The target was the phospholipid transport system transporter-binding protein from Pseudomonas.

Target sequence: MTRGTLREVQSGGLALHGVIDMHVGAELRDAGRRLLAASAGRDVWVDCAAITQSSSVGLSLLLCWLRDARATGKQLQIRNLPDDMRQVAEVYGLLELLPLAD

Starting nanobody (both chains numbered sequentially as shown): ELQLVESGGGLVQAGGSLTVSCAASGFTFSDSWMGWSRQAPGKERELVAAISSDGRTKYADTVKGRFTISRDNAKNTLYLQMNSLKPEDTAMYYCAALVEYEGPEYFGLQRYWGQGTQVTVSG

Co-folded model of the target and the binder:
Amino acid sequence: MTRGTLREVQSGGLALHGVIDMHVGAELRDAGRRLLAASAGRDVWVDCAAITQSSSVGLSLLLCWLRDARATGKQLQIRNLPDDMRQVAEVYGLLELLPLAD
Amino acid sequence: ELQLVESGGGLVQAGGSLTVSCAASGFTFSDSWMGWSRQAPGKERELVAAISSDGRTKYADTVKGRFTISRDNAKNTLYLQMNSLKPEDTAMYYCAALVEYEGPEYFGLQRYWGQGTQVTVSG
């Protein structure tokens, strides 16, 4: 199982990979905040397709990044949210409030 | 010490209006996602309304157009204005907060509930 990472695919385009758990949460939260703020464009996104395992930690990261993006005038889009994370978001009543693509 | 305290419940006649409120403390209210859920006797708890930290709202279809969720970040207070009340709105109404927890060894999301306030709508 691969430790979770965040990659910058392009300016304002980020991808989550691997196991997103408590061991990486704070590190990835800070990395994403900086990368989203540094984007040249207003439209930014996080791709979740390469997440292999996640829990509420992954959802918490996305919520933190939504807050960070708004604070710097960015519009964050969430791509390819995995089904297990969608189910958690539904239980919390958040699914329809998330800016999901596709 | 996180606390959510609901108030404003009571008995109201069908067609009437009522506002319930939730006083929050022990967390950064303005950063939180908040909501109201309700539970009628013999039924599962259901989401009534939610509001994001930046003010986006969602409502259950059964209350859309009749209920309004709002927040006052200066007072750390969440509100639910209920209009055109029906007997099927009778329930215990619960305030909920989703709080992001960050620490050196822990990162996560936790939901907290208040004690509830009873709303009873008589025909």

All structures and binding effects described here were predicted by computation, and none was measured.

The first trial changed the binder's glutamate 100 to phenylalanine, with the starting nanobody as the reference. This CDR3 glutamate lay against target Leu63 and Cys64 and formed a salt bridge with Arg67. As modeled, the mutation appeared to impair binding and was dropped. The variant had no reliable pose, but a phenyl ring could not have kept the salt bridge, which probably explained the loss.

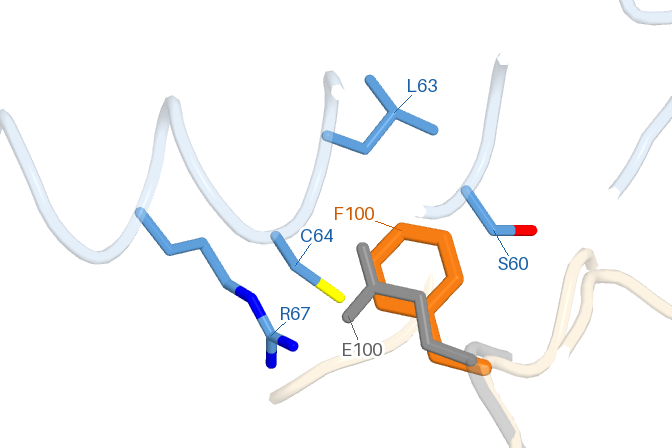
Glutamate 100 to phenylalanine, with the old side chain gray, the new one orange, and target Ser60, Leu63, Cys64 and Arg67 blue. Dashes in these pictures mark polar contacts in a single prediction; the discussion ignores those that don't recur across predictions.

The second trial changed arginine 111 to glutamine in CDR3. The arginine hydrogen-bonded to the backbone of target Val91 and rested on Tyr92. The predicted interface was far worse than that of the reference, which stayed in place. The new contacts were uncertain, though glutamine may have been too short to reach the backbone while covering the ring.

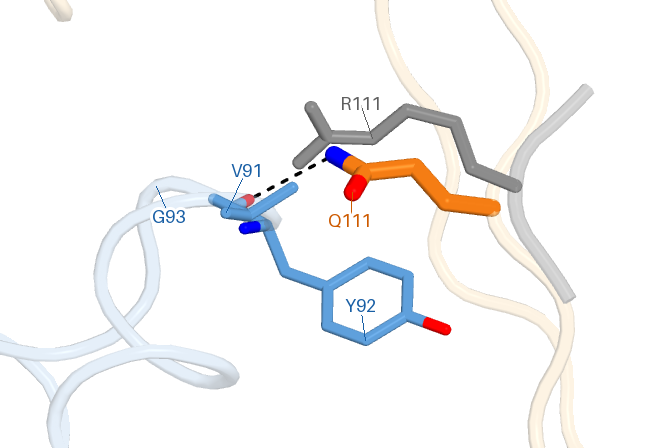
Arginine 111 to glutamine, beside target Val91, Tyr92 and Gly93.

The third trial combined threonine 57 to leucine in CDR2 with glutamate 102 to aspartate in CDR3. The threonine grazed target Leu97, and the glutamate formed a salt bridge with target Arg29. Predicted affinity went down, and neither mutation was kept. A shorter acid might have reached Arg29 less easily, but the pose was unsettled and the two effects could not be separated.

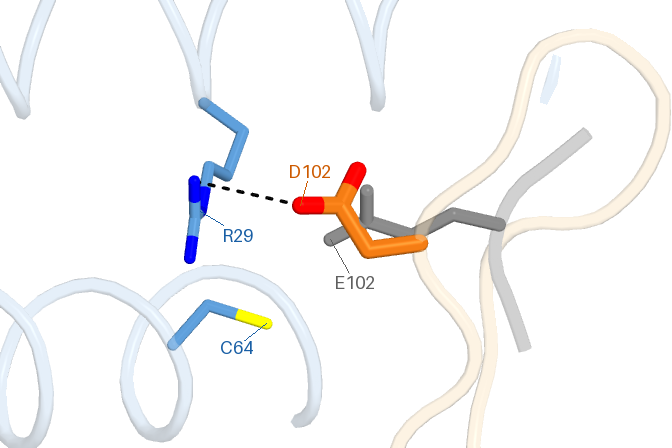
Glutamate 102 to aspartate, with target Arg29 and Cys64.

The fourth trial changed alanine 50 to lysine in CDR2, where the methyl group only brushed target Gly93 and Leu97. The model suggested that this greatly hindered recognition, so alanine stayed. No dependable structure emerged. A long, charged side chain plausibly lacked both room and water so close to the target's leucines.

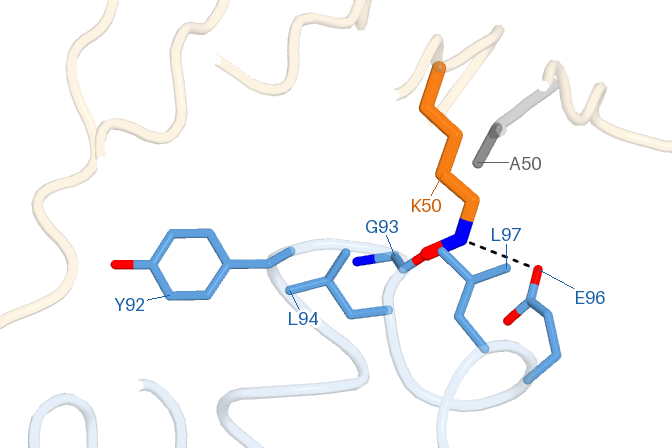
Alanine 50 to lysine, facing target Tyr92, Gly93, Leu94, Glu96 and Leu97.

The fifth trial changed phenylalanine 107 to proline in CDR3. The aromatic ring sat among target helix residues Gly25, Ala26, Arg29, Ser60, Leu61 and Cys64. According to the model, binding likely diminished sharply, and the reference stood. The variant could not be placed with confidence, but proline would probably have left much of this site empty while constraining the loop.

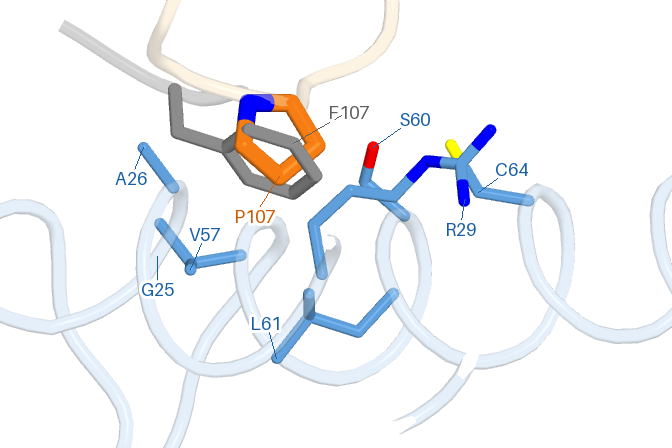
Phenylalanine 107 to proline, among target Gly25, Ala26, Arg29, Ser60 and Leu61.

The sixth trial paired arginine 56 to serine in CDR2 with arginine 111 to glutamine. Binder Arg56 lay on target Leu97 and hydrogen-bonded to its backbone, while Arg111 engaged target Val91 and Tyr92. The modeled pair appeared to impair binding severely and was discarded. Its contacts were unresolved, but the glutamine had been very costly alone, so the result said little about the serine.

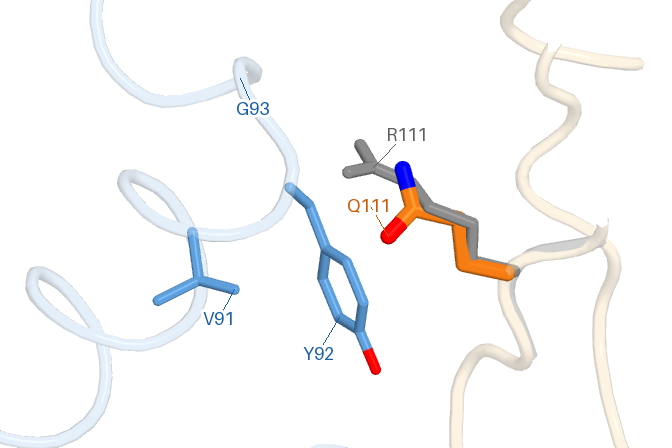
Arginine 111 to glutamine, with the variant overlaid on the reference pose near target Val91, Tyr92 and Gly93.

The seventh trial changed the binder's arginine 111 to tryptophan, again at the contact with target Val91 and Tyr92. The computed interface was worse than that of the reference, and arginine remained. No pose was trustworthy. The indole might have retained some contact with Tyr92 without reproducing arginine's flexible reach or charge.

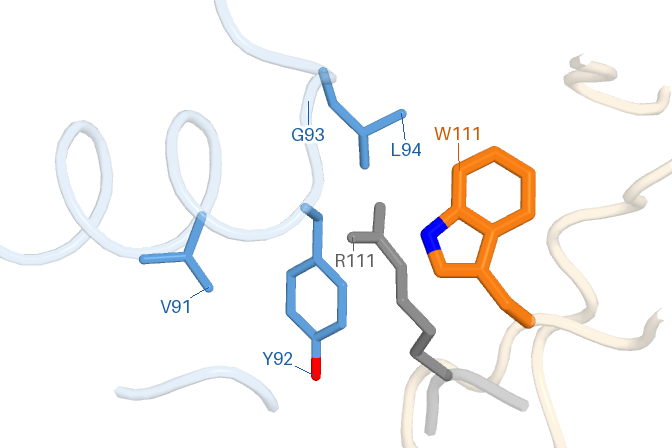
Arginine 111 to tryptophan, with target Val91, Tyr92, Gly93 and Leu94.

The eighth trial changed glutamate 105 to phenylalanine, at a CDR3 position that scarcely met target Met22. Expected affinity fell, and the mutation was set aside. Aromatic rings often sit well against methionine, but no clear pose supported that here, and the faint original contact did not explain the loss.

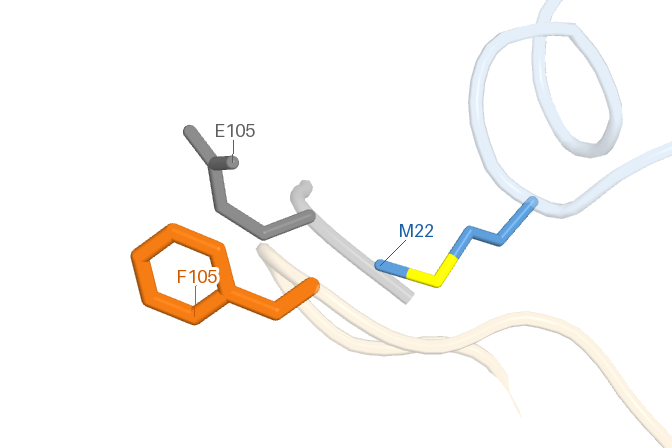
Glutamate 105 to phenylalanine, near target Met22.

The ninth trial changed the binder's phenylalanine 107 to methionine, in the site lined by target Gly25, Ala26, Arg29, Ser60, Leu61 and Cys64. The model suggested poorer recognition, so phenylalanine was retained. The geometry was uncertain, but methionine probably supplied some of the hydrophobic bulk that proline lacked, without the broad, rigid face of an aromatic ring.

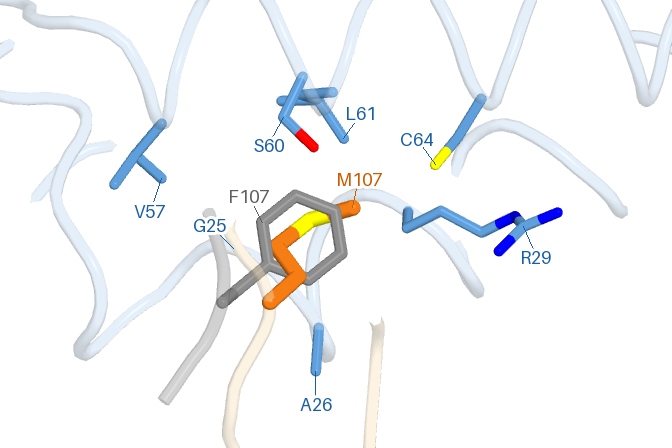
Phenylalanine 107 to methionine, among target Ala26, Arg29, Ser60, Leu61 and Cys64.

The tenth trial changed glycine 108 to asparagine in CDR3. The glycine's backbone hydrogen-bonded to target Ser60. From what the model indicated, the mutation likely enhanced binding, and this variant became the reference. Asn108 kept the backbone bond and added a hydrogen bond to target Ser56, while binder Glu102 settled against target Arg29. The gain probably came from giving the serine a polar partner that glycine, with no side chain, could not offer.

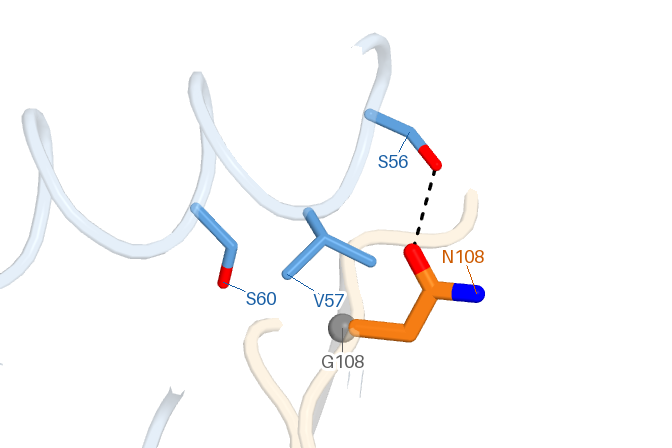
Glycine 108 to asparagine, beside target Ser56, Val57 and Ser60.

The eleventh trial changed the binder's glutamate 102 to aspartate alone. The glutamate lay against target Arg29 and formed a salt bridge with it, close to the like charge of target Asp30. In the model, the mutation appeared to impair binding greatly, and it was not kept. No firm pose resulted. Losing one methylene may have strained the salt bridge while leaving the acid exposed to repulsion from Asp30.

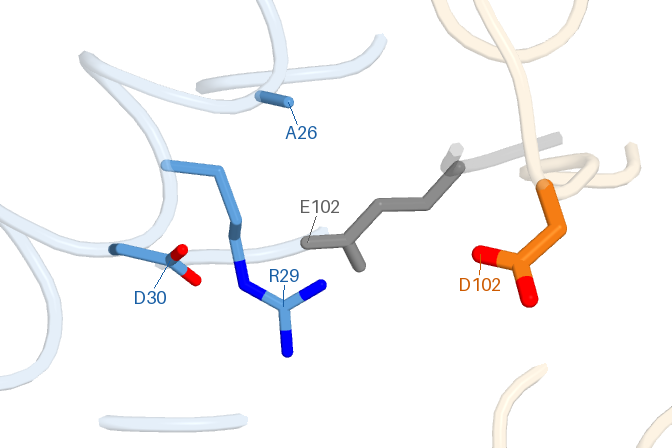
Glutamate 102 to aspartate, with target Ala26, Arg29 and Asp30.

The twelfth trial changed leucine 98 to phenylalanine in CDR3, where the leucine touched target Tyr92 and Leu94. The predicted interface was far better than that of the reference, and Phe98 was carried forward with Asn108. The ring met the same two residues, presumably filling the hydrophobic space beside them more completely. Elsewhere, binder Trp33 gained contact with target Leu66, binder Asn108 hydrogen-bonded to the backbone of target Val57, and binder Phe107 lost touch with target Cys64.

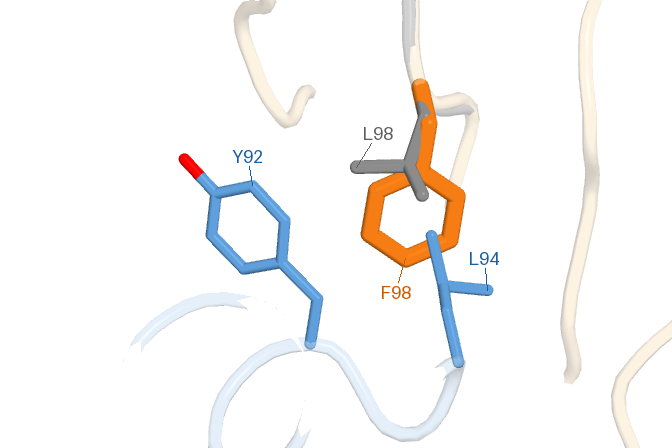
Leucine 98 to phenylalanine, against target Tyr92 and Leu94.

The thirteenth trial combined tryptophan 33 to phenylalanine in CDR1 with glutamate 102 to aspartate. The tryptophan covered target Leu63, Leu66, Leu94, Leu97 and Leu98, and the glutamate paired with target Arg29. Computed affinity dropped steeply, leaving the reference unchanged. The binding mode was unclear. A smaller ring might have covered the leucines less well, but the aspartate alone could have accounted for the result.

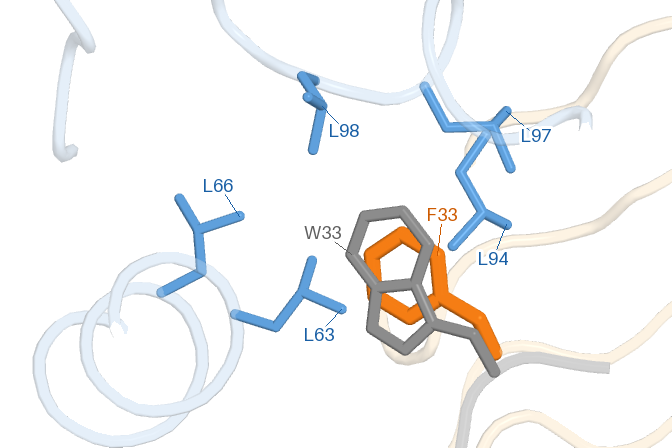
Tryptophan 33 to phenylalanine, with target Leu63, Leu66, Leu94, Leu97 and Leu98.

The fourteenth trial changed the binder's arginine 111 to tyrosine. The arginine still bonded to the backbone of target Val91 and leaned on Tyr92. The model suggested much poorer recognition, and the mutation was rejected. Although its contacts could not be assigned, the result implied, as with tryptophan, that a ring bearing a hydrogen-bond donor was no substitute for arginine.

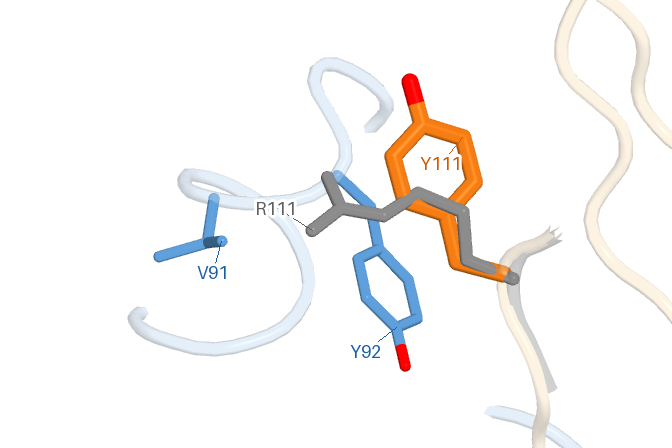
Arginine 111 to tyrosine, with the variant overlaid on the reference pose beside target Val91 and Tyr92.

The fifteenth trial paired tyrosine 106 to phenylalanine with arginine 111 to methionine, both in CDR3. The tyrosine rested on target Met22, and the arginine engaged target Val91 and Tyr92. By the model's account, binding likely diminished greatly, so both were dropped. No convincing pose was found. Losing the guanidinium group was a plausible cause, though the missing tyrosine hydroxyl may also have mattered.

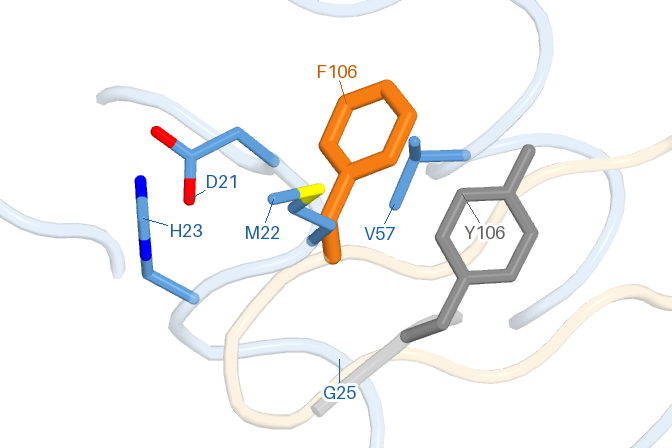
Tyrosine 106 to phenylalanine, with the variant overlaid on the reference pose near target Asp21, Met22 and His23.

The sixteenth trial combined aspartate 31 to tryptophan in CDR1 with arginine 56 to serine. The aspartate lay against target Arg67, making a salt bridge and a backbone hydrogen bond to it, and the arginine bonded to the backbone of target Leu97. The modeled pair appeared to enhance binding, and both mutations joined the reference. Those polar bonds disappeared: Trp31 lay against Arg67, and Ser56 only skimmed Leu97. An indole can pack favorably along arginine, which may have outweighed the losses, but neither mutation was tested alone.

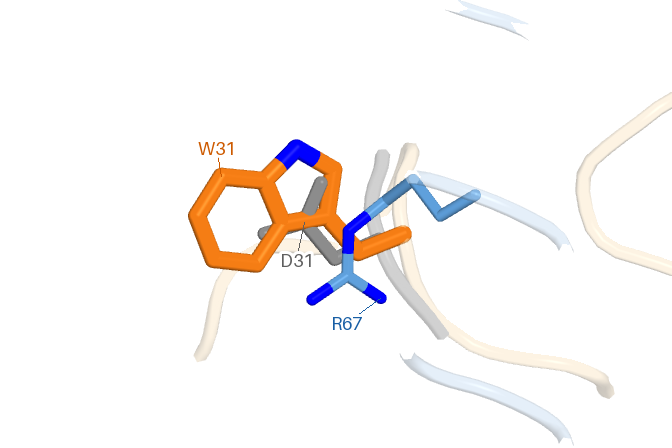
Aspartate 31 to tryptophan, beside target Arg67.

The seventeenth trial changed the binder's phenylalanine 107 to threonine. The ring now touched target Gly25, Ala26, Arg29, Val57, Ser60 and Leu61. The computed interface was far worse than that of the reference, which was retained. The variant's placement was doubtful, but a small, polar side chain probably left the site underfilled.

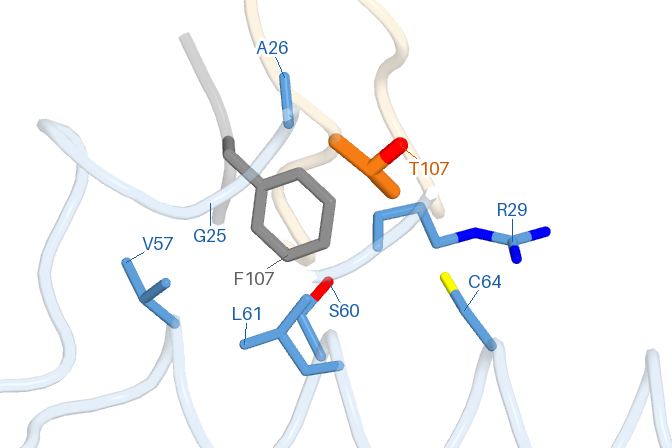
Phenylalanine 107 to threonine, among target Gly25, Ala26, Arg29, Val57, Ser60 and Leu61.

The eighteenth trial changed the binder's arginine 111 to isoleucine. In this reference, the arginine rested on target Tyr92 without the bond to Val91. Predicted affinity went down sharply, and arginine stayed. The new contacts were unknown, but the loss suggested that arginine's length and charge beside the aromatic ring mattered even without that hydrogen bond.

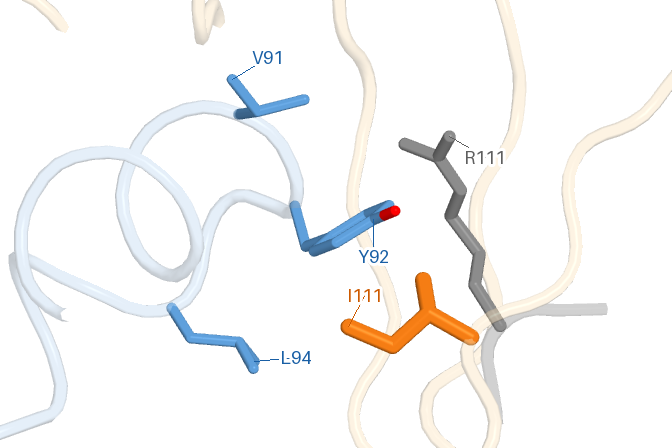
Arginine 111 to isoleucine, with target Val91, Tyr92 and Leu94.

The nineteenth trial changed the binder's tyrosine 106 to tryptophan, at the contact with target Met22. The model suggested that this strongly hindered recognition, and the mutation was discarded. With no secure pose, the cause remained open, although the larger ring may have crowded the methionine or displaced the loop.

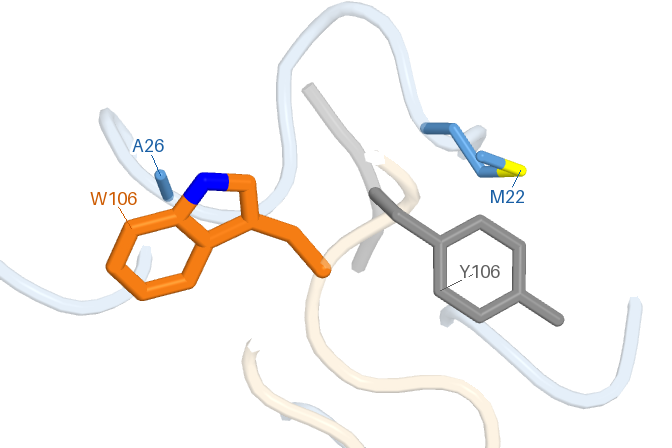
Tyrosine 106 to tryptophan, near target Met22 and Ala26.

The best design came from the sixteenth trial and carried Trp31, Ser56, Phe98 and Asn108. Its interface was modeled with confidence, and its predicted binding was far better than that of the starting nanobody.

Final sequence: ELQLVESGGGLVQAGGSLTVSCAASGFTFSWSWMGWSRQAPGKERELVAAISSDGSTKYADTVKGRFTISRDNAKNTLYLQMNSLKPEDTAMYYCAAFVEYEGPEYFNLQRYWGQGTQVTVSG

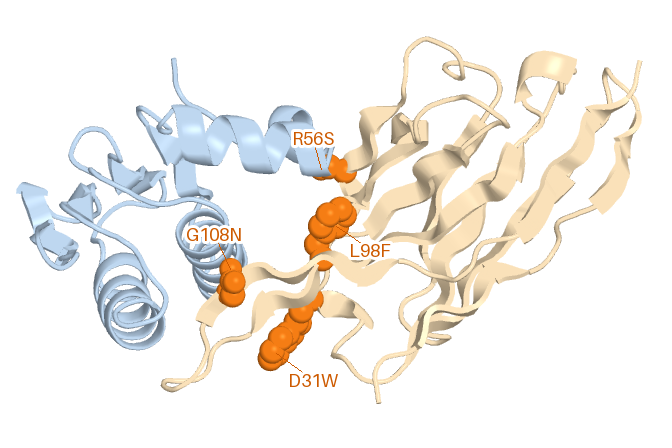
The final complex, with the target pale blue, the binder pale orange, and side chains that differ from the start as orange spheres.

Overall, the predictions favored large hydrophobic side chains against the target's helices. Binder Trp33 covered the target's leucine cluster, Phe98 met target Tyr92 and Leu94, and Phe107 filled the site around target Ala26 and Leu61. Binder Leu109, which was never varied, lay between target Leu59 and Tyr92. Around this core, the model preferred asparagine at 108 for hydrogen bonds to target Ser56 and Val57, glutamates at 100 and 102 for target Arg67 and Arg29, and arginine at 111 against target Tyr92. Binder Asp54 and Lys58, also untested, formed salt bridges with target Arg70 and Glu96. Binder Trp31 and Ser56 were favored as a pair.

The predictions argued against replacing binder Arg111 or Phe107, shortening Glu102, putting lysine at 50, exchanging Glu100 or Glu105 for phenylalanine, and enlarging Tyr106 to tryptophan.